# Designing a minibinder for an alphaproteobacterial cyclase/dehydrase

The binder covers a patch of helices, loops and short stretches of strand, where aromatic and aliphatic side chains lie among arginines and acidic residues. This surface belongs to a cyclase/dehydrase from Alphaproteobacteria, and the sequence shown may be a single domain.

Target sequence: MFRYAVHRPLPFAVEDVFDLVADVERYPEFVPGWISARVVARSENAYGTDQTVRMRFLRQNFRTLTTLMPYEAIDVTASQPPFRRLTILWRFRRQENGSFVSLEFLCEMRSRTLQALLNRFGPEDVEAMISAFEHRAREILPRRA

The binder has 68 residues, with an opening loop and two helices.

Starting sequence: EKFRKLTKEEKKEIMKIAKKAIKKLGKKVKKALKSGDSDGDGSITEEEIEDFKDARELLEFVELEEAQ

Predicted structure:
Amino acid sequence: MFRYAVHRPLPFAVEDVFDLVADVERYPEFVPGWISARVVARSENAYGTDQTVRMRFLRQNFRTLTTLMPYEAIDVTASQPPFRRLTILWRFRRQENGSFVSLEFLCEMRSRTLQALLNRFGPEDVEAMISAFEHRAREILPRRA
Amino acid sequence: EKFRKLTKEEKKEIMKIAKKAIKKLGKKVKKALKSGDSDGDGSITEEEIEDFKDARELLEFVELEEAQ
């Protein structure tokens, strides 16, 4: 089991950061390793996403379920190959001059080789992911005063 | 968007991971053959085969990067 959590205070409104994270089809534009992402099923507060991701070295295709708790949380789950279990937990808290964003990444791979790669490089990759969102937010979102 | 290029040290770590997985499956196959079972793959799981494939692909990736 790989588990890693990161946190960022950001000078952007909670709603804007939430919407940025929820827009998964844009991830290939700025998230390291994302090749493609397509929403394939949608309800009011949930959607499925088919995506191709290069997990450092190896391409993986998989479907995730995203559950939205508007402006509070985004949960992403998967249990099909390459994952035995994937759980990504986004949490958003309002702050006086912006927001506080938390990301927890929990992942058990079916392949021991993929698990070892994740254990070795996963912390750096999760840090890179949240940094990519921070960088994108600075490019496109208005700052809070 | 892409991850940064691997260092030489990181490539060595990845090669070690891949070789361990290949060696583990090789030992299991050798043990199954020594048990006198004409079907040597009866105890090898789909996950072990998948792990071996991932490990070989990883090793090939690193070798191609070194050749460039």

All structures and effects on binding come from computation, and none is measured. Each round edits the reference, meaning the best binder so far, and is compared with it. Edits carry forward only when their design becomes the reference.

## The binder's tip and the helix contacts

Problem: What happens in round 1, with Glu1 to Gly at the tip and Glu13 to Gln in helix 1?

Solution: Computed binding goes down. Gly1 keeps a backbone hydrogen bond to target Gly33 but has no side chain to rest on target Phe30 and Pro32. Neutral Gln13 trades a salt bridge with target Arg120 for a hydrogen bond. Either loss could be responsible.

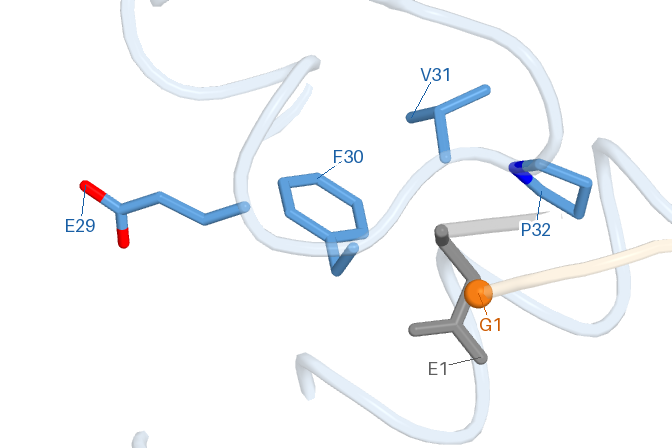
Glu1 to Gly beside target Phe30 and Pro32, with the old side chain gray, the new residue orange and the target blue. Only one of the repeated predictions is pictured each time, with dashes for its possible hydrogen bonds; the discussion ignores those that don't recur across predictions.

Problem: How does round 2 fare with Glu1 to Asn and, in helix 2, Asp54 to Asn?

Solution: The modelled interface improves, making this the reference. Unlike glutamate, the Asn1 side chain can donate hydrogen bonds, and it bonds to the target backbone at Pro28 and Glu29, a plausible source of the gain. Asn54 retains its bond to target Ser111, while contact with target Thr113 passes to binder Asp51.

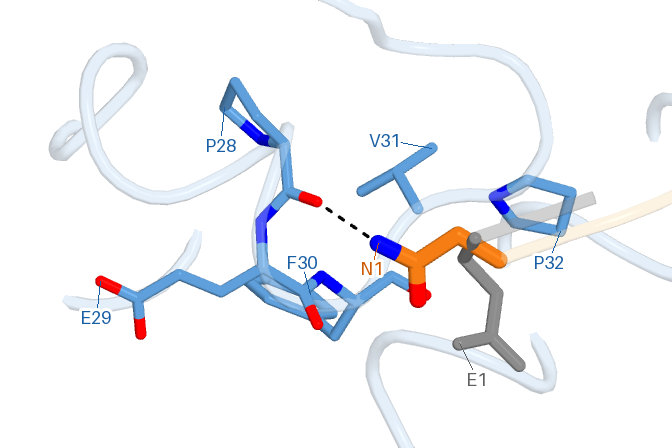
Glu1 to Asn beside target Pro28 through Pro32.

Problem: What follows in round 3 from Asn1 to Gly, Leu6 to Val and Glu47 to Asp?

Solution: Computed binding holds about level, and the reference stays. Gly1 gives up the side-chain hydrogen bonds, Val6 still meets target Phe57 and Phe121, and Asp47 in helix 2 pairs with target Arg84 but no longer Arg110. A new backbone hydrogen bond from binder Arg4 to target Arg56 may offset the losses.

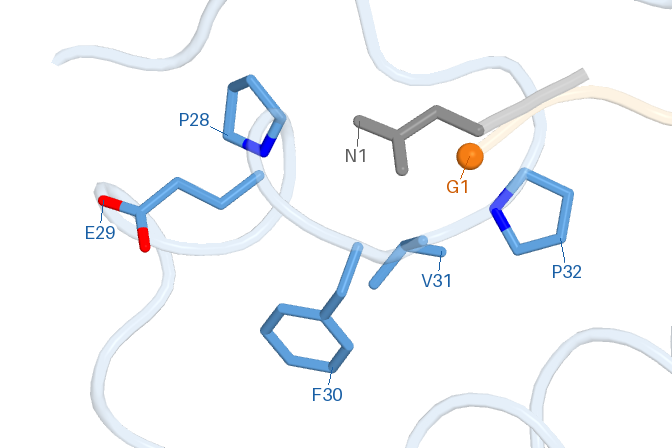
Asn1 to Gly beside target Pro28 through Pro32.

## The opening loop and the target's arginines

Problem: Round 4 pairs Phe3 to Lys in the opening loop with Asp51 to Asn in helix 2. What results?

Solution: The modelled interface deteriorates sharply, with no reliable placement of the binder. Phe3 normally rests against target Pro32, Arg56 and Asp125, while Asp51 hydrogen-bonds to target Ser111 through Thr113. Lysine lacks the ring and asparagine the negative charge, so two anchors may be weakened together.

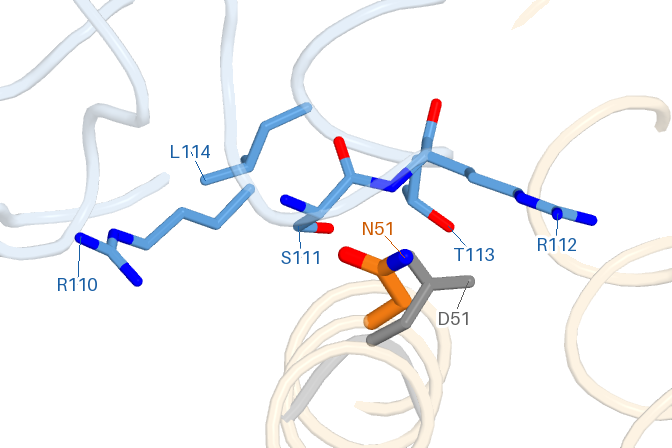
Asp51 to Asn, laid onto the earlier pose beside target Arg110 through Leu114.

Problem: What do Leu6 to Phe in the loop and Lys24 to Arg in helix 1 do in round 5?

Solution: Computed binding goes up, and both edits join the reference. The broader Phe6 adds target Arg56 to its contacts with Phe57 and Phe121, although binder Ile14 leaves that Phe57. Arg24 lies against target Arg112 despite their like charges. Fuller packing at either site may explain the gain.

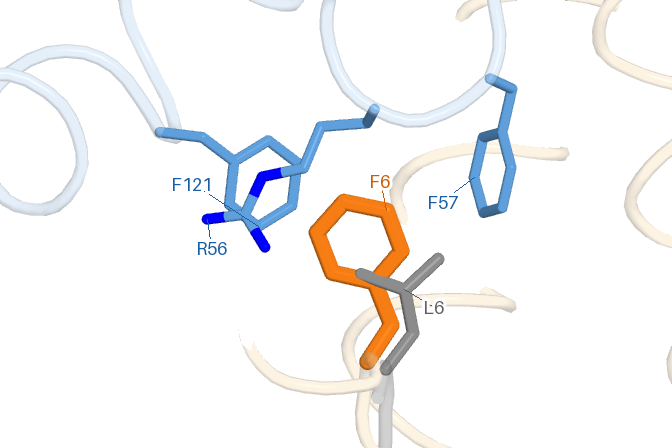
Leu6 to Phe among target Arg56, Phe57 and Phe121.

Problem: Where do Phe3 to Trp and, in helix 1, Glu10 to Leu lead in round 6?

Solution: Computed binding goes far down, and the binder's position becomes uncertain. Tryptophan may be too bulky for the site between target Pro32 and Asp125. Leu10 removes a like charge near target Glu124, but cannot reproduce Glu10's salt bridge with target Arg120.

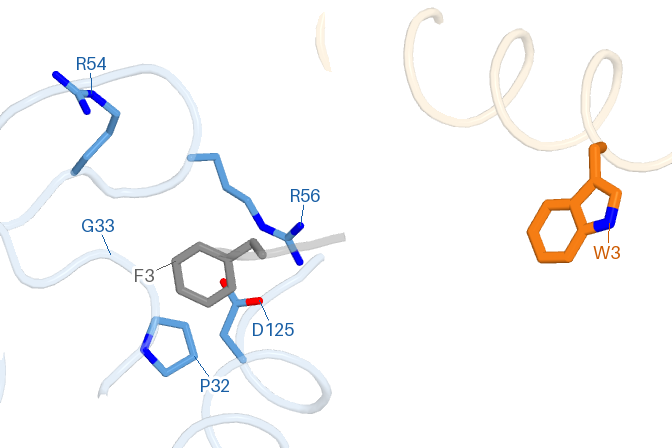
Phe3 to Trp, laid onto the earlier pose near target Pro32, Arg56 and Asp125.

Problem: What comes of Phe3 to Ala and Arg4 to Asn in round 7?

Solution: The modelled interface deteriorates greatly. Small Ala3 makes no lasting contact where the ring sat. Asn4 touches target Phe57, but the salt bridge to target Glu124 and the backbone bond to target Arg56 are gone. The loop probably depends on the ring, the charge or both.

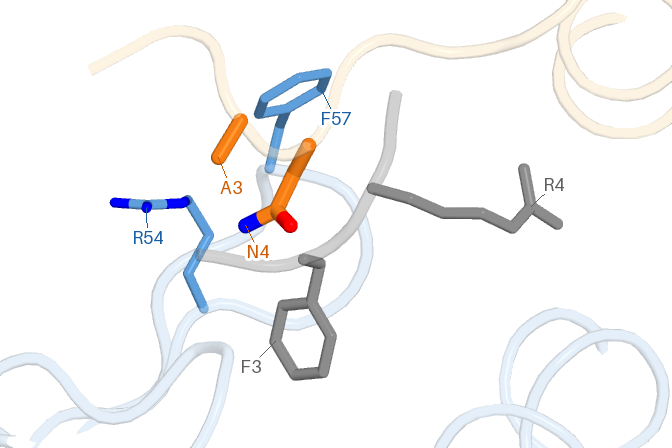
Phe3 to Ala and Arg4 to Asn near target Arg54 and Phe57, with the old binder laid onto the new pose.

## The helix faces and their charged borders

Problem: How does round 8 turn out, with Ile14 to Val in helix 1 and Phe61 to Tyr in helix 2?

Solution: The modelled interface improves, giving a new reference. Val14 keeps the hydrophobic contacts with target Leu117 and Phe121, while Tyr61 reaches target Arg56 as well as Phe57. Binder Phe3 also gains target Met55, so the benefit may be spread across the interface.

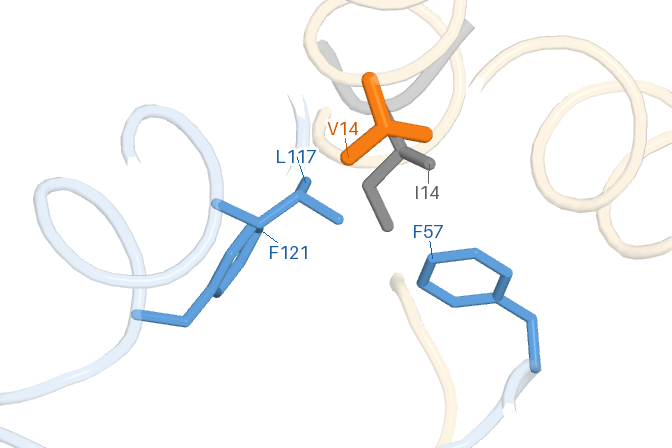
Ile14 to Val near target Phe57, Leu117 and Phe121.

Problem: Round 9 combines Phe6 to Ile with Ala55 to Leu and Glu57 to Lys in helix 2. What is the effect?

Solution: Computed binding goes down. Ile6 meets target Phe57 instead of Arg56 and Phe121, suggesting that a flat ring spans this site better. Leu55 finds no steady partner, and Lys57 leaves target Phe57 to graze target Leu58 and Arg59.

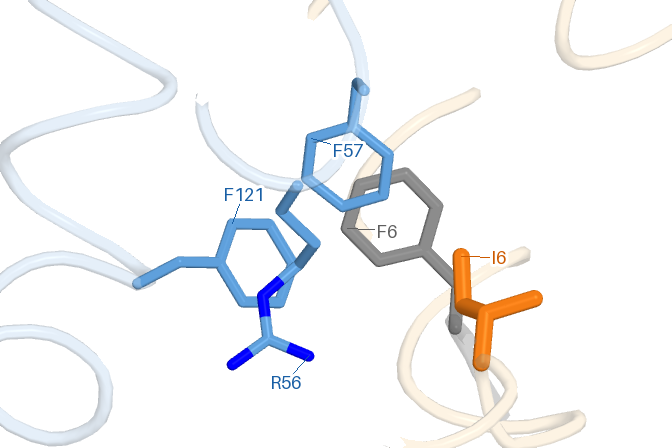
Phe6 to Ile among target Arg56, Phe57 and Phe121.

Problem: What about Glu47 to Asp and Val62 to Ala, both in helix 2, in round 10?

Solution: The modelled interface deteriorates. The shorter Asp47 loses the salt bridges to target Arg84 and Arg110, and binder Tyr61 slips off target Arg56. Position 62 has no steady contact either way, but may matter indirectly, since Asp47 is tolerated in round 3.

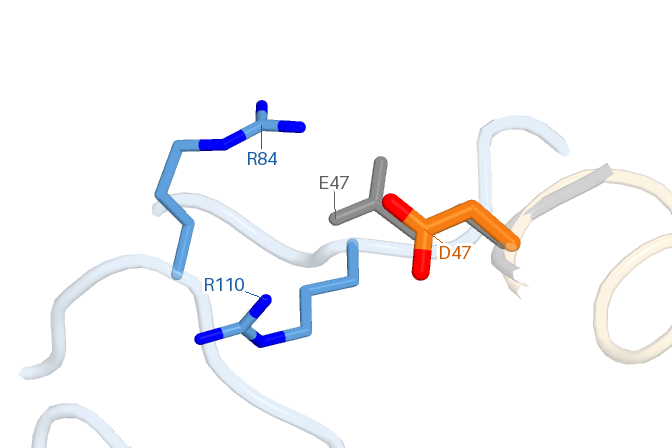
Glu47 to Asp near target Arg84 and Arg110.

Problem: What does round 11 yield with Arg4 to Ala and Ala55 to Arg?

Solution: Computed binding goes down steeply, leaving no trustworthy pose. Alanine cannot replace Arg4's salt bridge to target Glu124, and Arg55 may crowd a spot where alanine only brushes target Thr113.

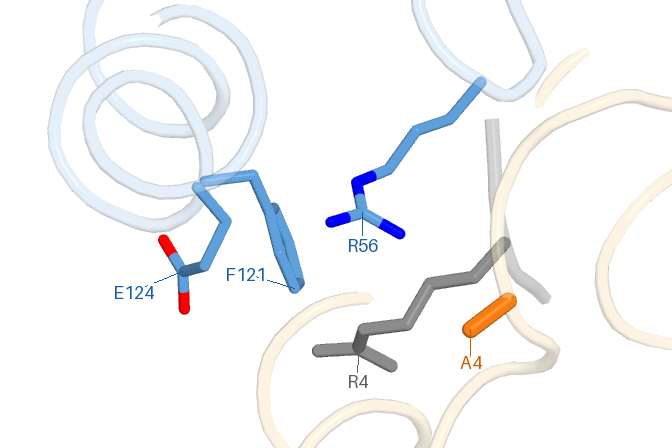
Arg4 to Ala near target Arg56, Phe121 and Glu124.

Problem: How do Glu47 to Ser and Tyr61 to Phe fare in round 12?

Solution: Together they make the modelled interface deteriorate. Short, neutral Ser47 forfeits the salt bridges to target Arg84 and Arg110. Phe61 still contacts target Arg56 and Phe57, so the lost charge is the likelier cause.

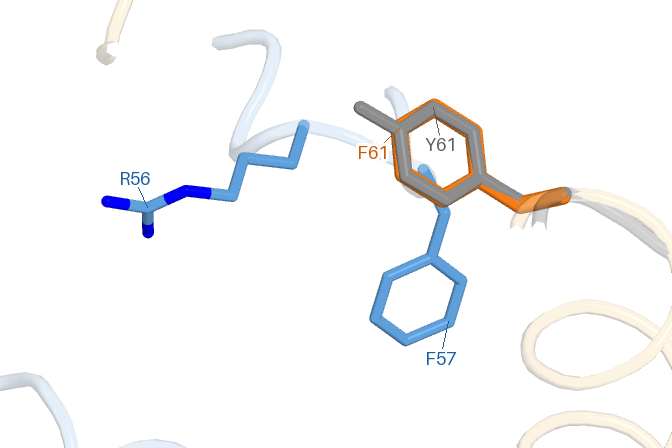
Tyr61 to Phe beside target Arg56 and Phe57.

Problem: What follows from Ala21 to Leu, Glu47 to Arg and Asp51 to Met in round 13?

Solution: The modelled interface deteriorates severely, and no dependable arrangement emerges. Arg47 would face the like charges of target Arg84 and Arg110, and methionine cannot reproduce Asp51's hydrogen bonds to target Ser111 through Thr113. Leu21, in helix 1, adds bulk near that same threonine.

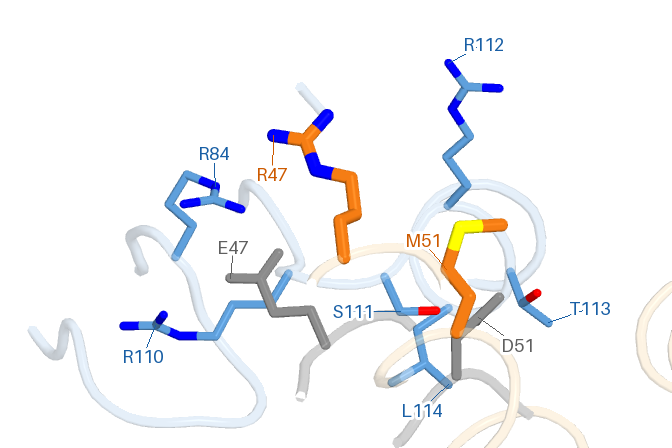
Asp51 to Met and Glu47 to Arg near target Arg84 and Arg110 through Leu114.

## The connecting loop and the surface around target Thr113

Problem: Round 14 brings Ala21 to Gly, Ser43 to Ala in the connecting loop, and Glu57 to Ala. What happens?

Solution: Computed binding goes up, and all three enter the reference. Gly21 still skims target Thr113, Ala43 has no steady contact, and Ala57 stays on target Phe57. Binder Ala55 takes over from Ile17 against target Thr113. These small shifts do not clearly explain the gain.

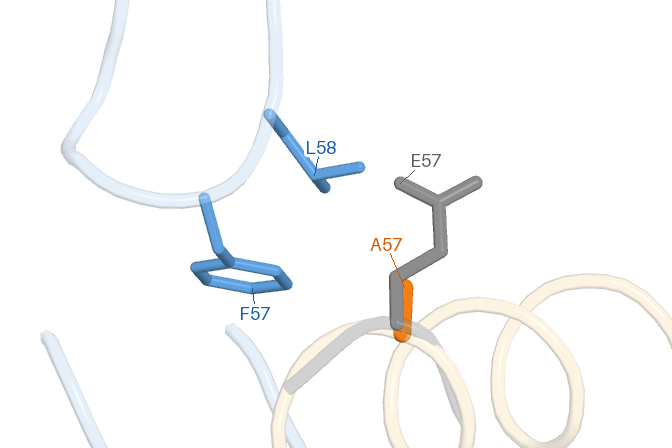
Glu57 to Ala beside target Phe57 and Leu58.

Problem: What do Asp41 to Pro in the connecting loop and Arg56 to Ile in helix 2 do in round 15?

Solution: The modelled interface is essentially unchanged, so the reference stands. Neither binder position engages the target steadily, before or after.

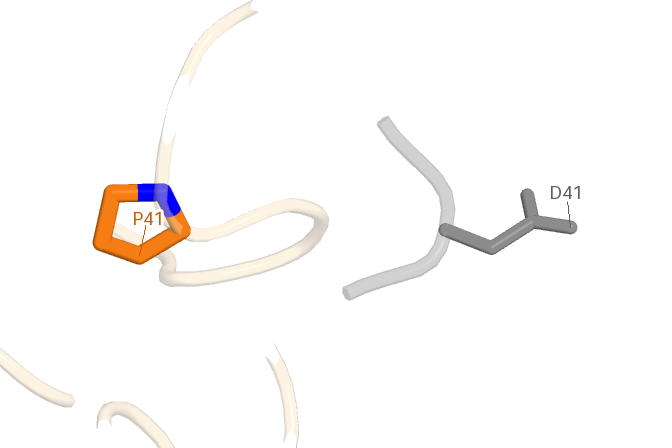
Asp41 to Pro, with the old binder laid onto the new pose and no target residue close enough to draw.

Problem: How does round 16 go, with Phe6 to Tyr and Ala55 to Pro?

Solution: Computed binding goes down heavily, and the binder cannot be placed with confidence. Proline may disrupt helix 2 where Ala55 meets target Thr113. Tyr6 adds a hydroxyl that may fit poorly by target Arg56 and Phe121.

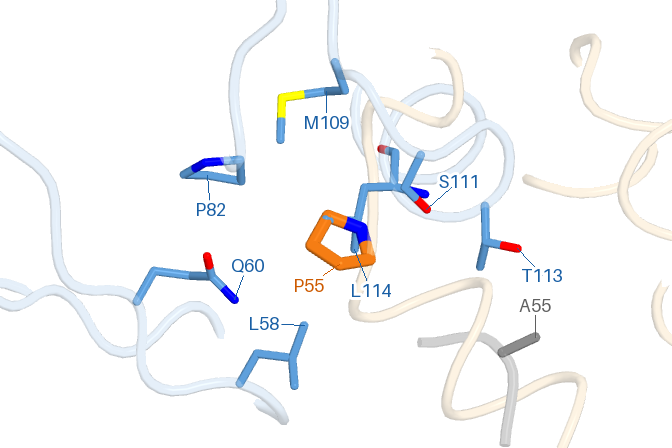
Ala55 to Pro, laid onto the earlier pose near target Ser111, Thr113 and Leu114.

Problem: What results in round 17 from Lys2 to Arg, Arg24 to Gln and Leu58 to Lys?

Solution: The modelled interface deteriorates markedly. In helix 2, Lys58 bonds to the backbone of target Phe57 but loses leucine's contact with target Leu117, and its charge probably suits this oily patch poorly. Arg2 sits near the like-charged target Arg54, while Gln24 only grazes target Arg112. Binder Asn54 also loses its bond to target Ser111.

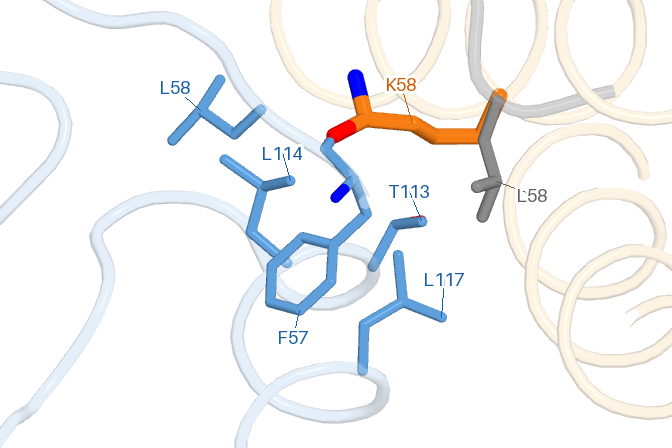
Binder Leu58 to Lys near target Phe57, Leu58, Leu114 and Leu117.

## The whole interface

The best design is the reference from round 14, whose computed binding is far above the start's. It carries Glu1 to Asn, Leu6 to Phe, Ile14 to Val, Ala21 to Gly, Lys24 to Arg, Ser43 to Ala, Asp54 to Asn, Glu57 to Ala and Phe61 to Tyr.

Final sequence: NKFRKFTKEEKKEVMKIAKKGIKRLGKKVKKALKSGDSDGDGAITEEEIEDFKNARALLEYVELEEAQ

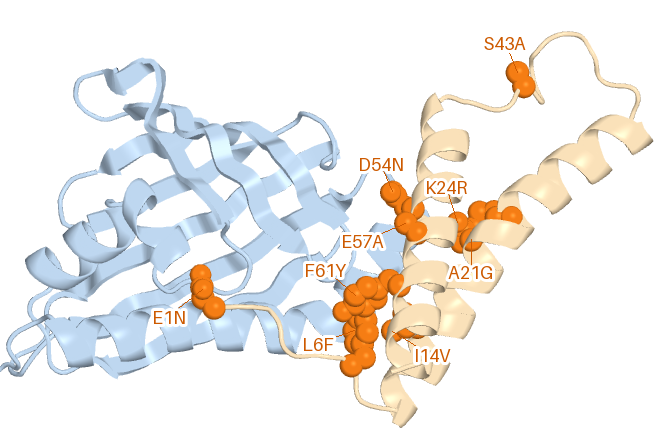
The final complex, with the target pale blue, the binder pale orange and side chains that differ from the start as orange spheres.

Because edits always come in groups, the preferences at single positions are inferences. In the opening loop, the predictions favor Phe3 against target Pro32 and Met55, Arg4 paired with target Glu124, and Phe6 between target Arg56 and Phe121. Asn1 offers a hydrogen bond to the target backbone but seems less critical.

Along the helices, they favor aliphatic side chains at 14 and 58 and an aromatic ring at 61, covering target Phe57, Leu117 and Phe121. They also favor a long acid at 47 for target Arg84 and Arg110, aspartate at 51 for target Ser111 through Thr113, and alanine at 55.

The predictions argue against replacing Phe3, Arg4 or Asp51, removing or reversing the charge at 47, putting bulk or proline at 55, and placing a positive charge at 58.